The target is a type II toxin-antitoxin system RelE/ParE family toxin from Maribellus: MKLYVLKIHPFAESELMDARKWYNFQKENLGDEFIREVEAKLKQIISNPHRFRKIRSDVRVAVLKRFPFSVVFSIAESHVEIYSFFHHSRNPKIWKRRTK

The starting binder is a 122-residue nanobody: QVQLQESGGGLVQAGGSLRLSCAVSGSTSNILRMDWYRQAPGKQRELVASLLLSSVPTYADSVKGRFTITRDNAKNTVYLQMNSLKPEDTAVYYCHARQGGSGGSGGGEDYWGQGTQVTVSS

The two are predicted to dock like this:
């Protein structure tokens, strides 16, 4: 059994915080609902990151249920690298340059 | 700016418990992660526990099952519950906050408290 530390790319940190702020501005507590679903997905990734589909060589995606976002990540020796909390309407080039 | 103030350290016998607190103040809106680090004399600072957002914890192997990190958002306070303490847990414990950037900048900030001493005697 392997447990992982999460390492989040600084631009992914901004994507997450900006999305939370944007949703809360649209409707009270909506950003908090978004964050709760992100937390649930992150727990799934930590517990079994290999169950998630590869979209490139070593890049995997975990799709959120209620929001048009995906967690884009890879698995390293001792950690999971999160490249993006990616909004599905944006260009994938945004996170591709963050990968190895 | 984010300010961090640790409290709750002290002297405790092996097998005992302590709860550390980290009061968080200032511009707290984009705090992504709260961590506890520790540093024993002559050693490098090491991560002990991390709480991503409000409910995604991770722990160093040396403290799993004994330490619990939690956050009380109403009080802007992060806790480290330390149970079954061992002499090797003796260290200065530091609270750390990672504040994410905004506007797509990728520029986050790191903030540290001054530390609180925990001493575990046998």
């Amino acid at each position: 059994m392997k447990l992982y530390v999460l390492k989040i790319h600084p631009f992914a940190e901004s994507e997450l915080m900006d999305a939370r702020k944007w949703y809360n501005f649209q409707k009270e507590n909506l950003g908090d609902e978004f964050i709760r679903e992100v937390e649930a997905k992150l727990k799934q990734i930590i517990s079994n990151p290999h169950r998630f589909r590869k979209i490139r060589s070593d890049v995997r995606v975990a799709v959120l249920k209620r929001f048009p976002f995906s967690v884009v990540f890879s698995i390293a020796e001792s950690h999971v690298e999160i490249y993006s909390f990616f909004h599905h309407s944006r260009n994938p080039k945004i996170w591709k340059r963050r990968t190895k | 700016q984010v300010q961090l103030q640790e409290s709750g350290g002290g002297l405790v016998q092996a097998g005992g418990s302590l709860r550390l607190s980290c009061a968080v103040s200032g511009s707290t809106s984009n705090i992504l992660r709260m961590d506890w680090y520790r540093q024993a004399p002559g050693k490098q600072r090491e991560l002990v526990a991390s709480l991503l957002l409000s409910s995604v914890p991770t722990y160093a192997d040396s403290v799993k099952g004994r330490f619990t990190i939690t956050r009380d958002n109403a009080k802007n306070t992060v806790y480290l519950q330390m149970n079954s303490l061992k002499p090797e847990d003796t260290a200065v414990y530091y609270c750390h906050a990672r504040q994410g950037g905004s506007g797509g900048s990728g520029g986050g900030e790191d903030y540290w408290g001054q530390g609180t001493q925990v001493t575990v005697s046998s």

The site is mostly helical, taking in target residues P10 to D18 and I35 to I46, with V5, L6 and I8 on a neighboring strand. The nanobody's CDR1 rests on target E13 and M17. Its CDR2 covers a hydrophobic patch and hydrogen bonds to target E39 and K43, while its glycine-rich CDR3 reaches target E13, S14 and D18.

Nothing here comes from a binding experiment: every structure and every effect is predicted. Nanobody residues are numbered straight along the chain, and swaps are always in the nanobody. Each variant is built on the best design so far, the current lead, which at first is the starting sequence.

V56P changes a CDR2 valine that lies against target E39, L42 and K43. The binder with this swap is predicted to fall far behind the current lead, and no reliable pose emerges. Proline has no backbone NH and restricts the chain's shape, so it may distort the turn that presents nanobody S54 and S55 to the target.

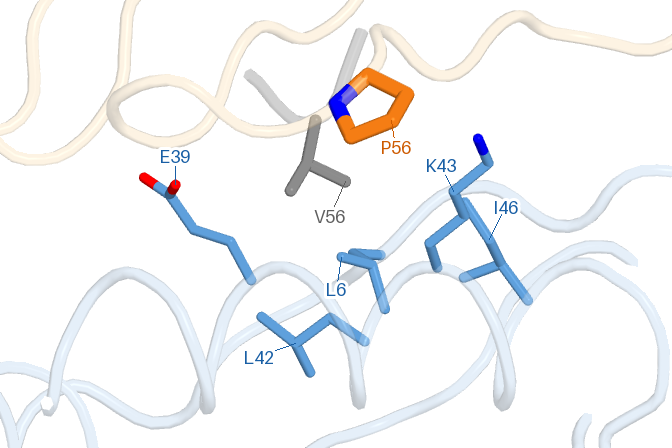
V56P near target E39, L42 and K43, with the old side chain in gray, the new one in orange and target residues in blue. Each close-up shows one of several predicted models, with close polar atoms joined by dashes; the text follows the consensus of the predictions, so the two can differ.

L32I+S102G alters a CDR1 leucine touching target E13 and a CDR3 serine that only grazes target S14 and D18. This variant is expected to bind about as tightly as the current lead, which stays. I32 touches both E13 and M17, and G102 just brushes D18. Elsewhere, nanobody L52 reaches target L6, and the backbone of nanobody S55 loses its hydrogen bond to target E39. These small shifts may offset one another.

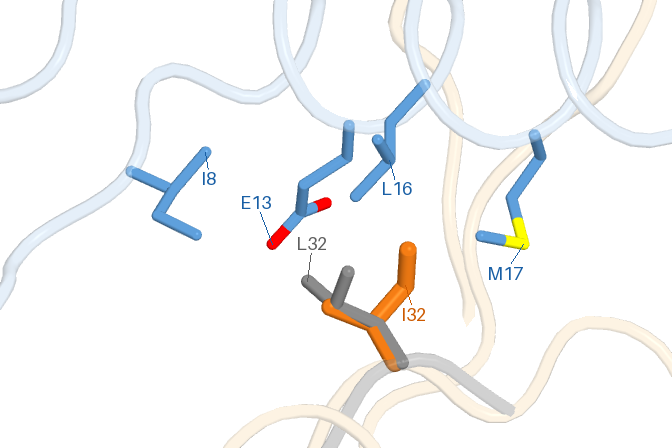
L32I beside target I8, E13, L16 and M17.

L52F+S54N involves two CDR2 residues: L52 sits on target I8, and S54 hydrogen bonds to target E39 through both backbone and side chain. Predicted binding stays about the same, so neither swap is kept. The phenylalanine spreads across target L6, I8, L16 and L42, but N54 keeps only the backbone bond. Nanobody S55 and G101 also lose backbone bonds, to target E39 and S14 respectively. Extra hydrophobic contact may be making up for lost polar contact, though the pair doesn't let us separate the effects.

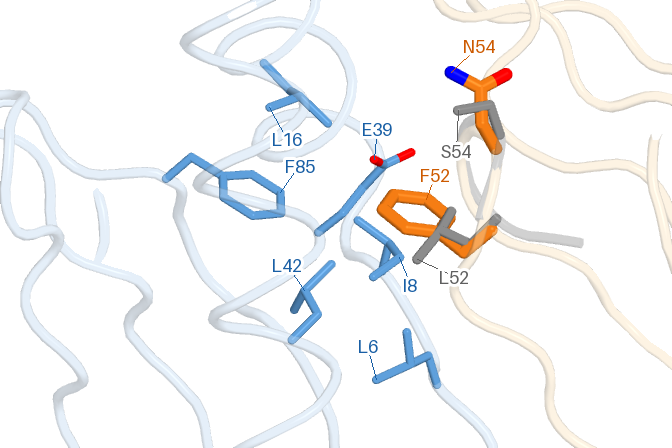
L52F+S54N among target L6, I8, L16, E39 and L42.

S102G, on its own, removes the serine side chain at the fringe of target S14 and D18. The variant is predicted to bind worse than the current lead and is dropped. G102 still skims D18, and nanobody S55 loses its backbone bond to target E39. That bond also vanished in variants that held level, so it is an incomplete explanation. Another glycine may make an already flexible loop harder to hold in place.

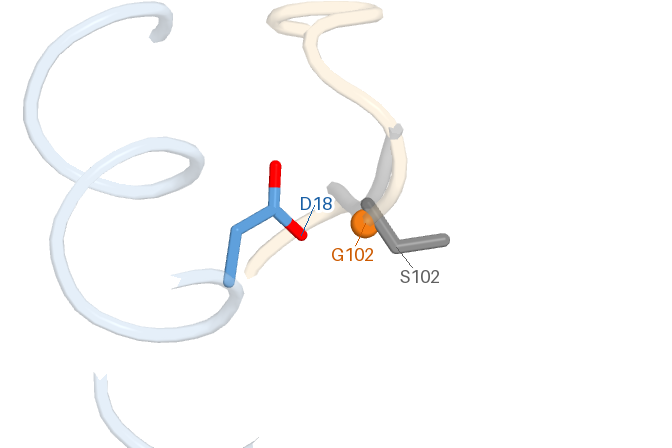
S102G next to target D18.

S55T adds a methyl group to a serine whose backbone and hydroxyl hydrogen bond to target E39 and K43. Given this swap, the variant is expected to fall far short of the current lead. T55 still touches and hydrogen bonds to E39, but the backbone bonds and the link to K43 are gone. Neighboring nanobody S54 lets go of E39 altogether, and a new contact between nanobody T58 and target I46 does not compensate. The turn seems too closely fitted for a branched side chain.

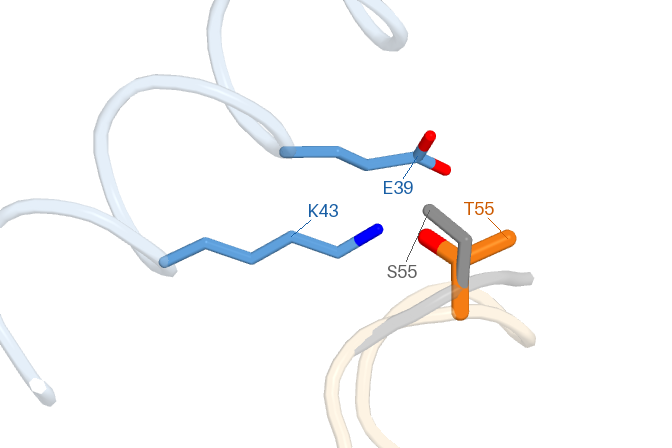
S55T with target E39 and K43.

L53P replaces the leucine nestled against target L16, I35 and E39. The binder with L53P is predicted to underperform the current lead by a wide margin, and its placement on the target becomes uncertain. Proline probably costs twice here, taking away leucine's reach into the hydrophobic patch and constraining the backbone just before the serines.

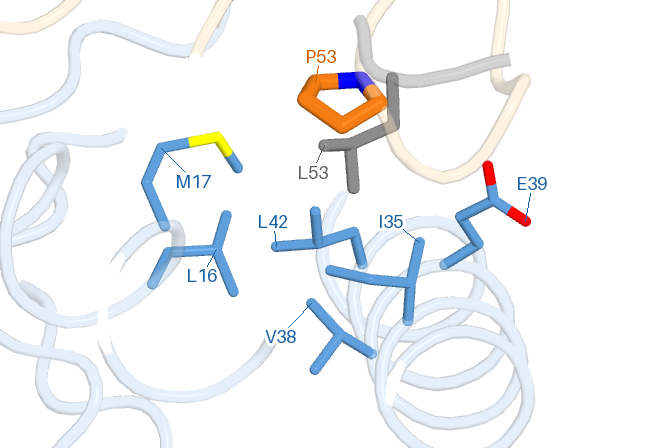
L53P overlaid on the current lead's pose, near target L16, I35 and E39.

R98K exchanges one positive residue for another in CDR3, where the arginine lies against target E13 and forms a salt bridge with it. This variant is modelled as binding much less tightly than the current lead. The lysine hardly reaches E13, and the salt bridge disappears. Nanobody N30 also leaves target M17, while nanobody S55 and G101 lose backbone bonds. Charge alone is apparently insufficient: arginine's longer reach and flat guanidinium group likely suit this glutamate better.

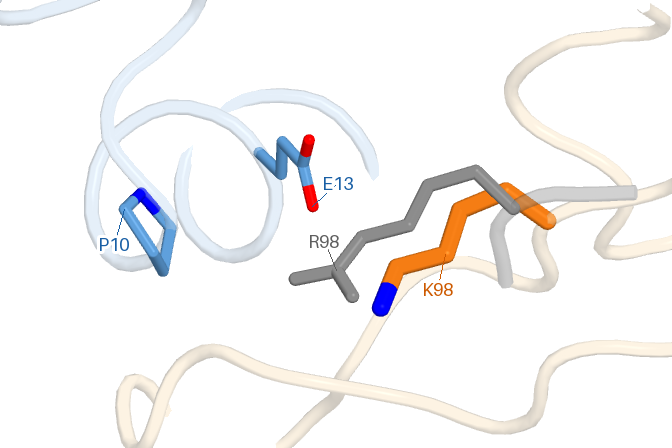
R98K near target P10 and E13.

S55W+S105G changes the serine bonded to target E39 and K43, along with a CDR3 serine in faint contact with target F11 and S14. Predicted binding deteriorates sharply, and the complex has no dependable pose. Since even threonine fared badly at position 55, a bulky tryptophan is the likelier cause, although S105G is not tested alone.

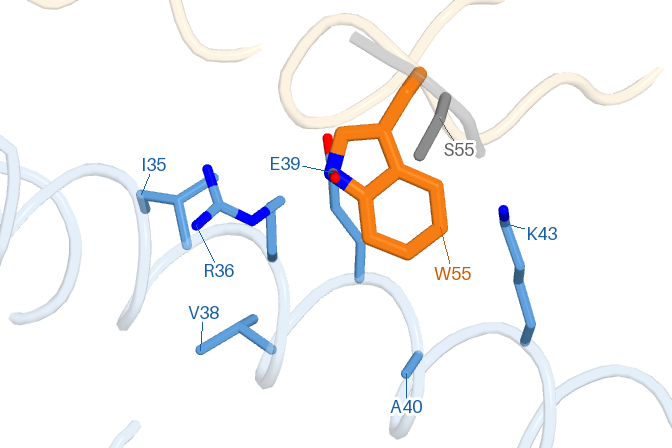
S55W overlaid on the current lead's pose, near target E39, A40 and K43.

N30L+G104N swaps a CDR1 asparagine resting on target M17 and a CDR3 glycine whose backbone bonds to target D18. The variant is expected to bind worse than the current lead. L30 touches target M17 and R20, but N104 gives up the D18 bond and merely grazes target F11. Backbone bonds from nanobody G106 to target S14 and from nanobody S55 to target E39 go too. The loop may need glycine's freedom at 104, though either swap could contribute.

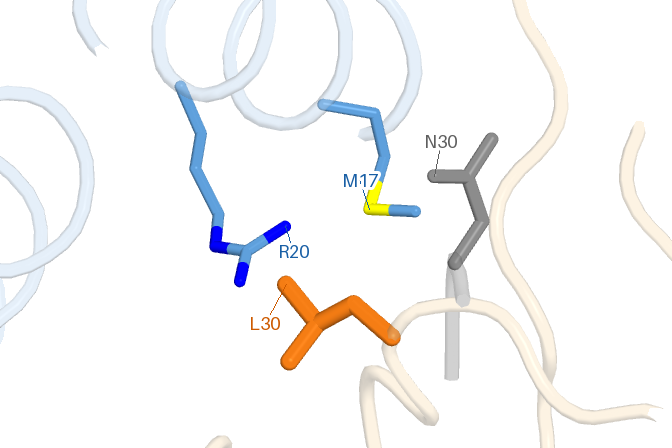
N30L beside target M17 and R20.

G100A gives a methyl group to a CDR3 glycine that has only a passing contact with target E13. The variant is expected to surpass the current lead, and it takes over. A100 settles against target E13 and M17. In this model, nanobody N30 loses its contact with M17 and the side chain of nanobody S55 loses its bond to target K43. The methyl likely fills a small gap beside the methionine, and it may also steady the loop.

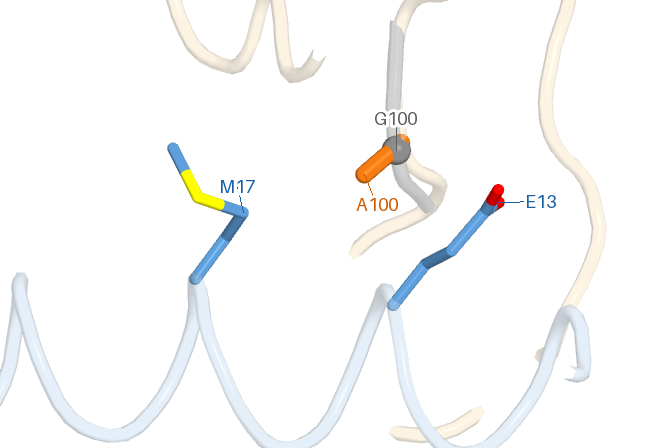
G100A with target E13 and M17.

L32K puts a positive charge on the CDR1 position that, in the new lead, touches both target E13 and M17. The binder with L32K is predicted to do far worse than the current lead, with no trustworthy pose. A lysine near a glutamate sounds attractive, but E13 already pairs with nanobody R98. The position probably needs a nonpolar side chain, and partly burying a charge here would be costly.

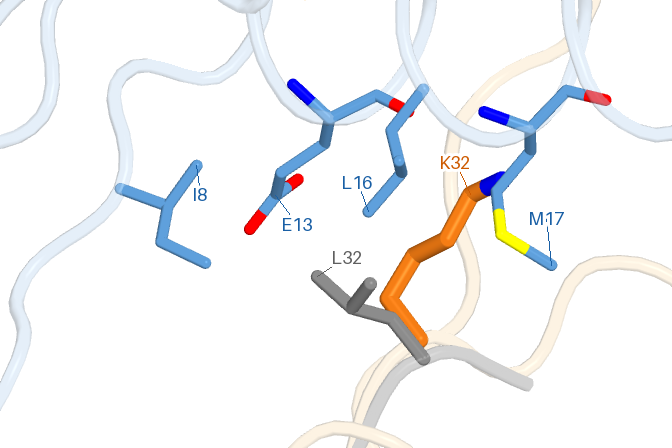
L32K overlaid on the current lead's pose, near target E13, L16 and M17.

T58D+E109R changes a CDR2 threonine, now touching target I46, and a CDR3 glutamate with no consistent target contact. This variant is predicted to bind more tightly and becomes the current lead, carrying both swaps alongside G100A. D58 only brushes target V5, R109 makes no lasting contact, and nanobody V56 slips off target L42. The contacts don't explain the gain. Longer-range electrostatics or a change in loop shape could be involved, and neither swap can take the credit alone.

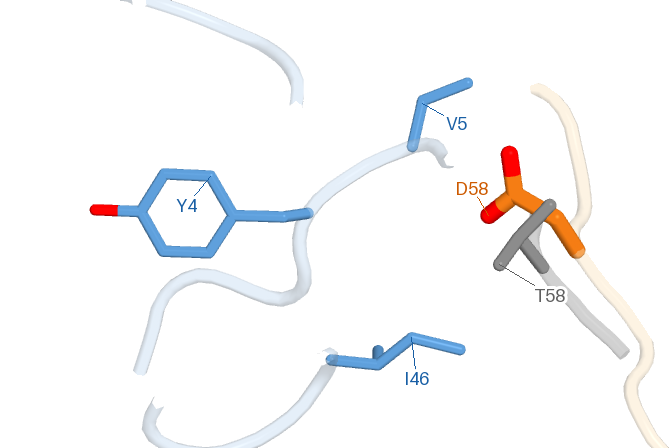
T58D near target Y4, V5 and I46.

L32I+S102G returns on this new background, where L32 touches target E13 and M17 and S102 skims target S14 and D18. Computed binding holds steady, and the lead is unchanged. Both new residues keep their predecessors' contacts. Nanobody R33 adds a salt bridge to target E13, without a clear predicted benefit, perhaps because nanobody R98 already answers that charge.

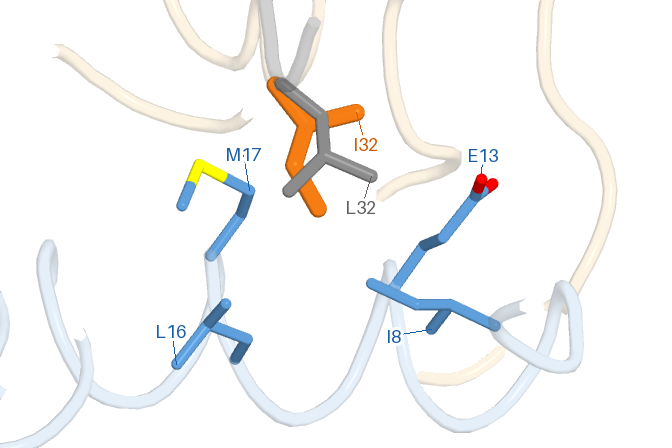
L32I from the L32I+S102G variant, with target E13, L16 and M17.

L32I+Q99E combines the same swap beside target E13 and M17 with a change to a CDR3 glutamine that has no regular partner on the target. The variant is predicted to bind about as well as the current lead and is not adopted. I32 preserves the leucine's contacts, while E99 stays out of the interface, which may be why its charge is tolerated.

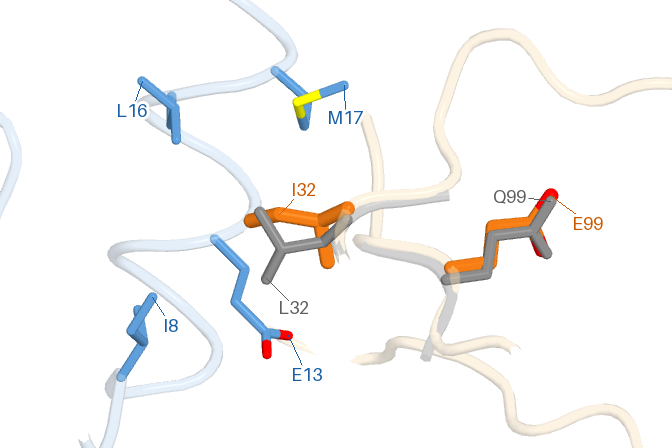
The L32I+Q99E variant, showing nearby target I8, E13, L16 and M17.

L32I alone isolates the change to the leucine lying on target E13 and M17. It is expected to equal the current lead, so leucine stays. Isoleucine touches the same residues. Set beside L32K, this suggests that nonpolar character matters more at position 32 than where the side chain branches.

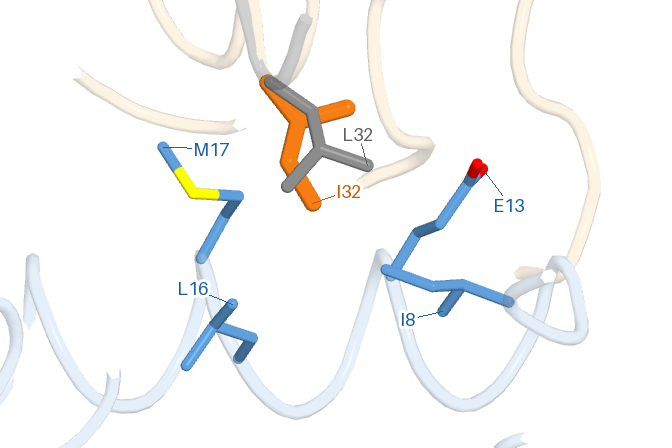
The single swap L32I near target I8, E13, L16 and M17.

L52Y+S54Y places tyrosines at the leucine touching target I8 and the serine bonded to target E39. The binder with this pair is predicted to trail the current lead badly. Y52 touches target L6 and I8 and hydrogen bonds to the L6 backbone. Y54 leans on target I35 and keeps the backbone bond to E39, but loses the side-chain bond. L52F+S54N lost that bond too and held level, so the contacts don't fully account for the drop. Two large rings may crowd the loop, or their hydroxyls may suit the hydrophobic patch poorly.

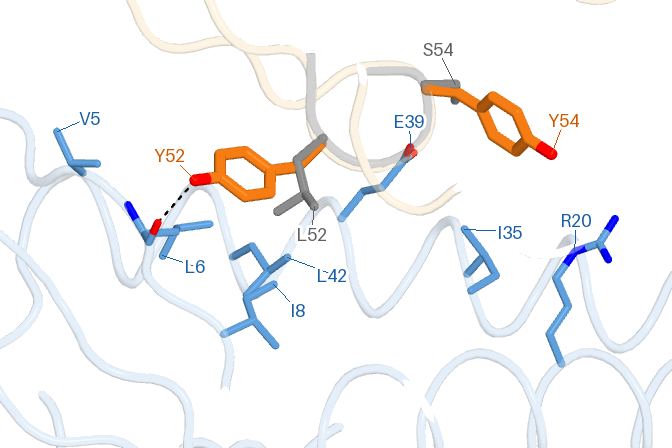
L52Y+S54Y among target L6, I8, I35 and E39.

S102A removes just the hydroxyl from the serine at the edge of target S14 and D18. The variant is modelled as binding about as tightly as the current lead, which remains in place. Alanine keeps the same light contacts, so the hydroxyl appears dispensable. That fits the idea that the earlier cost of S102G alone came from flexibility, although glycine was tolerated alongside L32I.

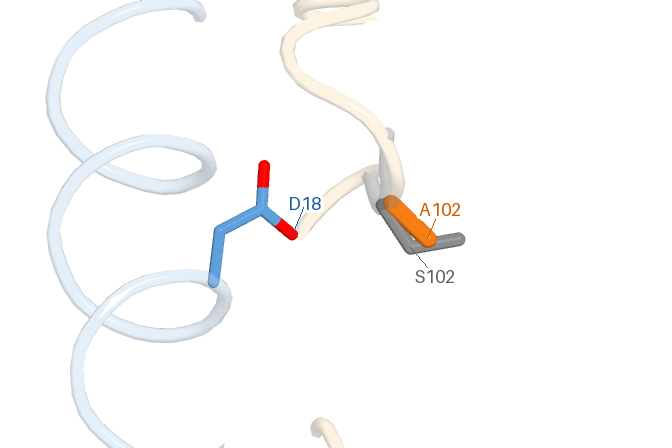
S102A next to target D18.

M34T changes a CDR1 methionine that makes no sustained contact with the target. Predicted binding is essentially unchanged, and the swap is left out. Threonine doesn't engage the target either, and the smaller side chain apparently leaves the binding loops able to do their job.

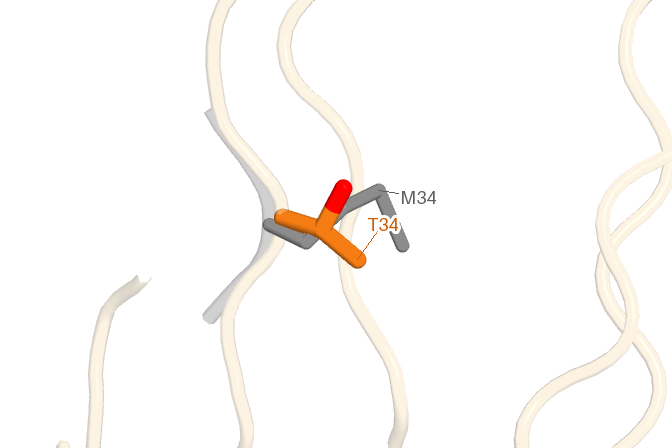
M34T, with no target residue close enough to be drawn.

The best design overall carries T58D+G100A+E109R: QVQLQESGGGLVQAGGSLRLSCAVSGSTSNILRMDWYRQAPGKQRELVASLLLSSVPDYADSVKGRFTITRDNAKNTVYLQMNSLKPEDTAVYYCHARQAGSGGSGGGRDYWGQGTQVTVSS

It is predicted to bind far better than the starting nanobody, and its modelled interface is confident. The contact from nanobody N30 to target M17 and the side-chain bond from nanobody S55 to target K43, both missing in the first G100A model, are present here.

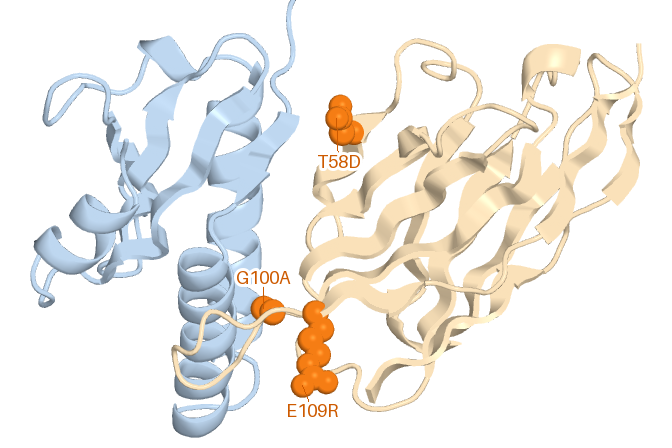
The final complex, with the target in pale blue, the nanobody in pale orange and the side chains that differ from the start as orange spheres.

So what does this target want? Around target E39 and K43, the predictions favor a compact CDR2 turn, with serines at nanobody positions 54 and 55 for hydrogen bonding and valine at 56. The target's hydrophobic patch at I8, L16 and I35 is served by leucines at nanobody 52 and 53, with phenylalanine at 52 tolerated alongside asparagine at 54.

Around target E13 and M17, they favor arginine at nanobody 98, leucine or isoleucine at 32, and a small alanine at 100. Nanobody glycines 101, 103, 104 and 106 supply backbone bonds to target S14 and D18 and look worth preserving. D58 and R109 are favored as a pair, for reasons the contacts leave open.

The predictions argue against proline at nanobody 53 or 56, branching or bulk at 55, paired tyrosines at 52 and 54, and lysine at either 32 or 98. They also discourage N30L+G104N and S102G on its own. On this surface, added contacts are not expected to help much unless the existing hydrogen bonds and the salt bridge to target E13 largely survive.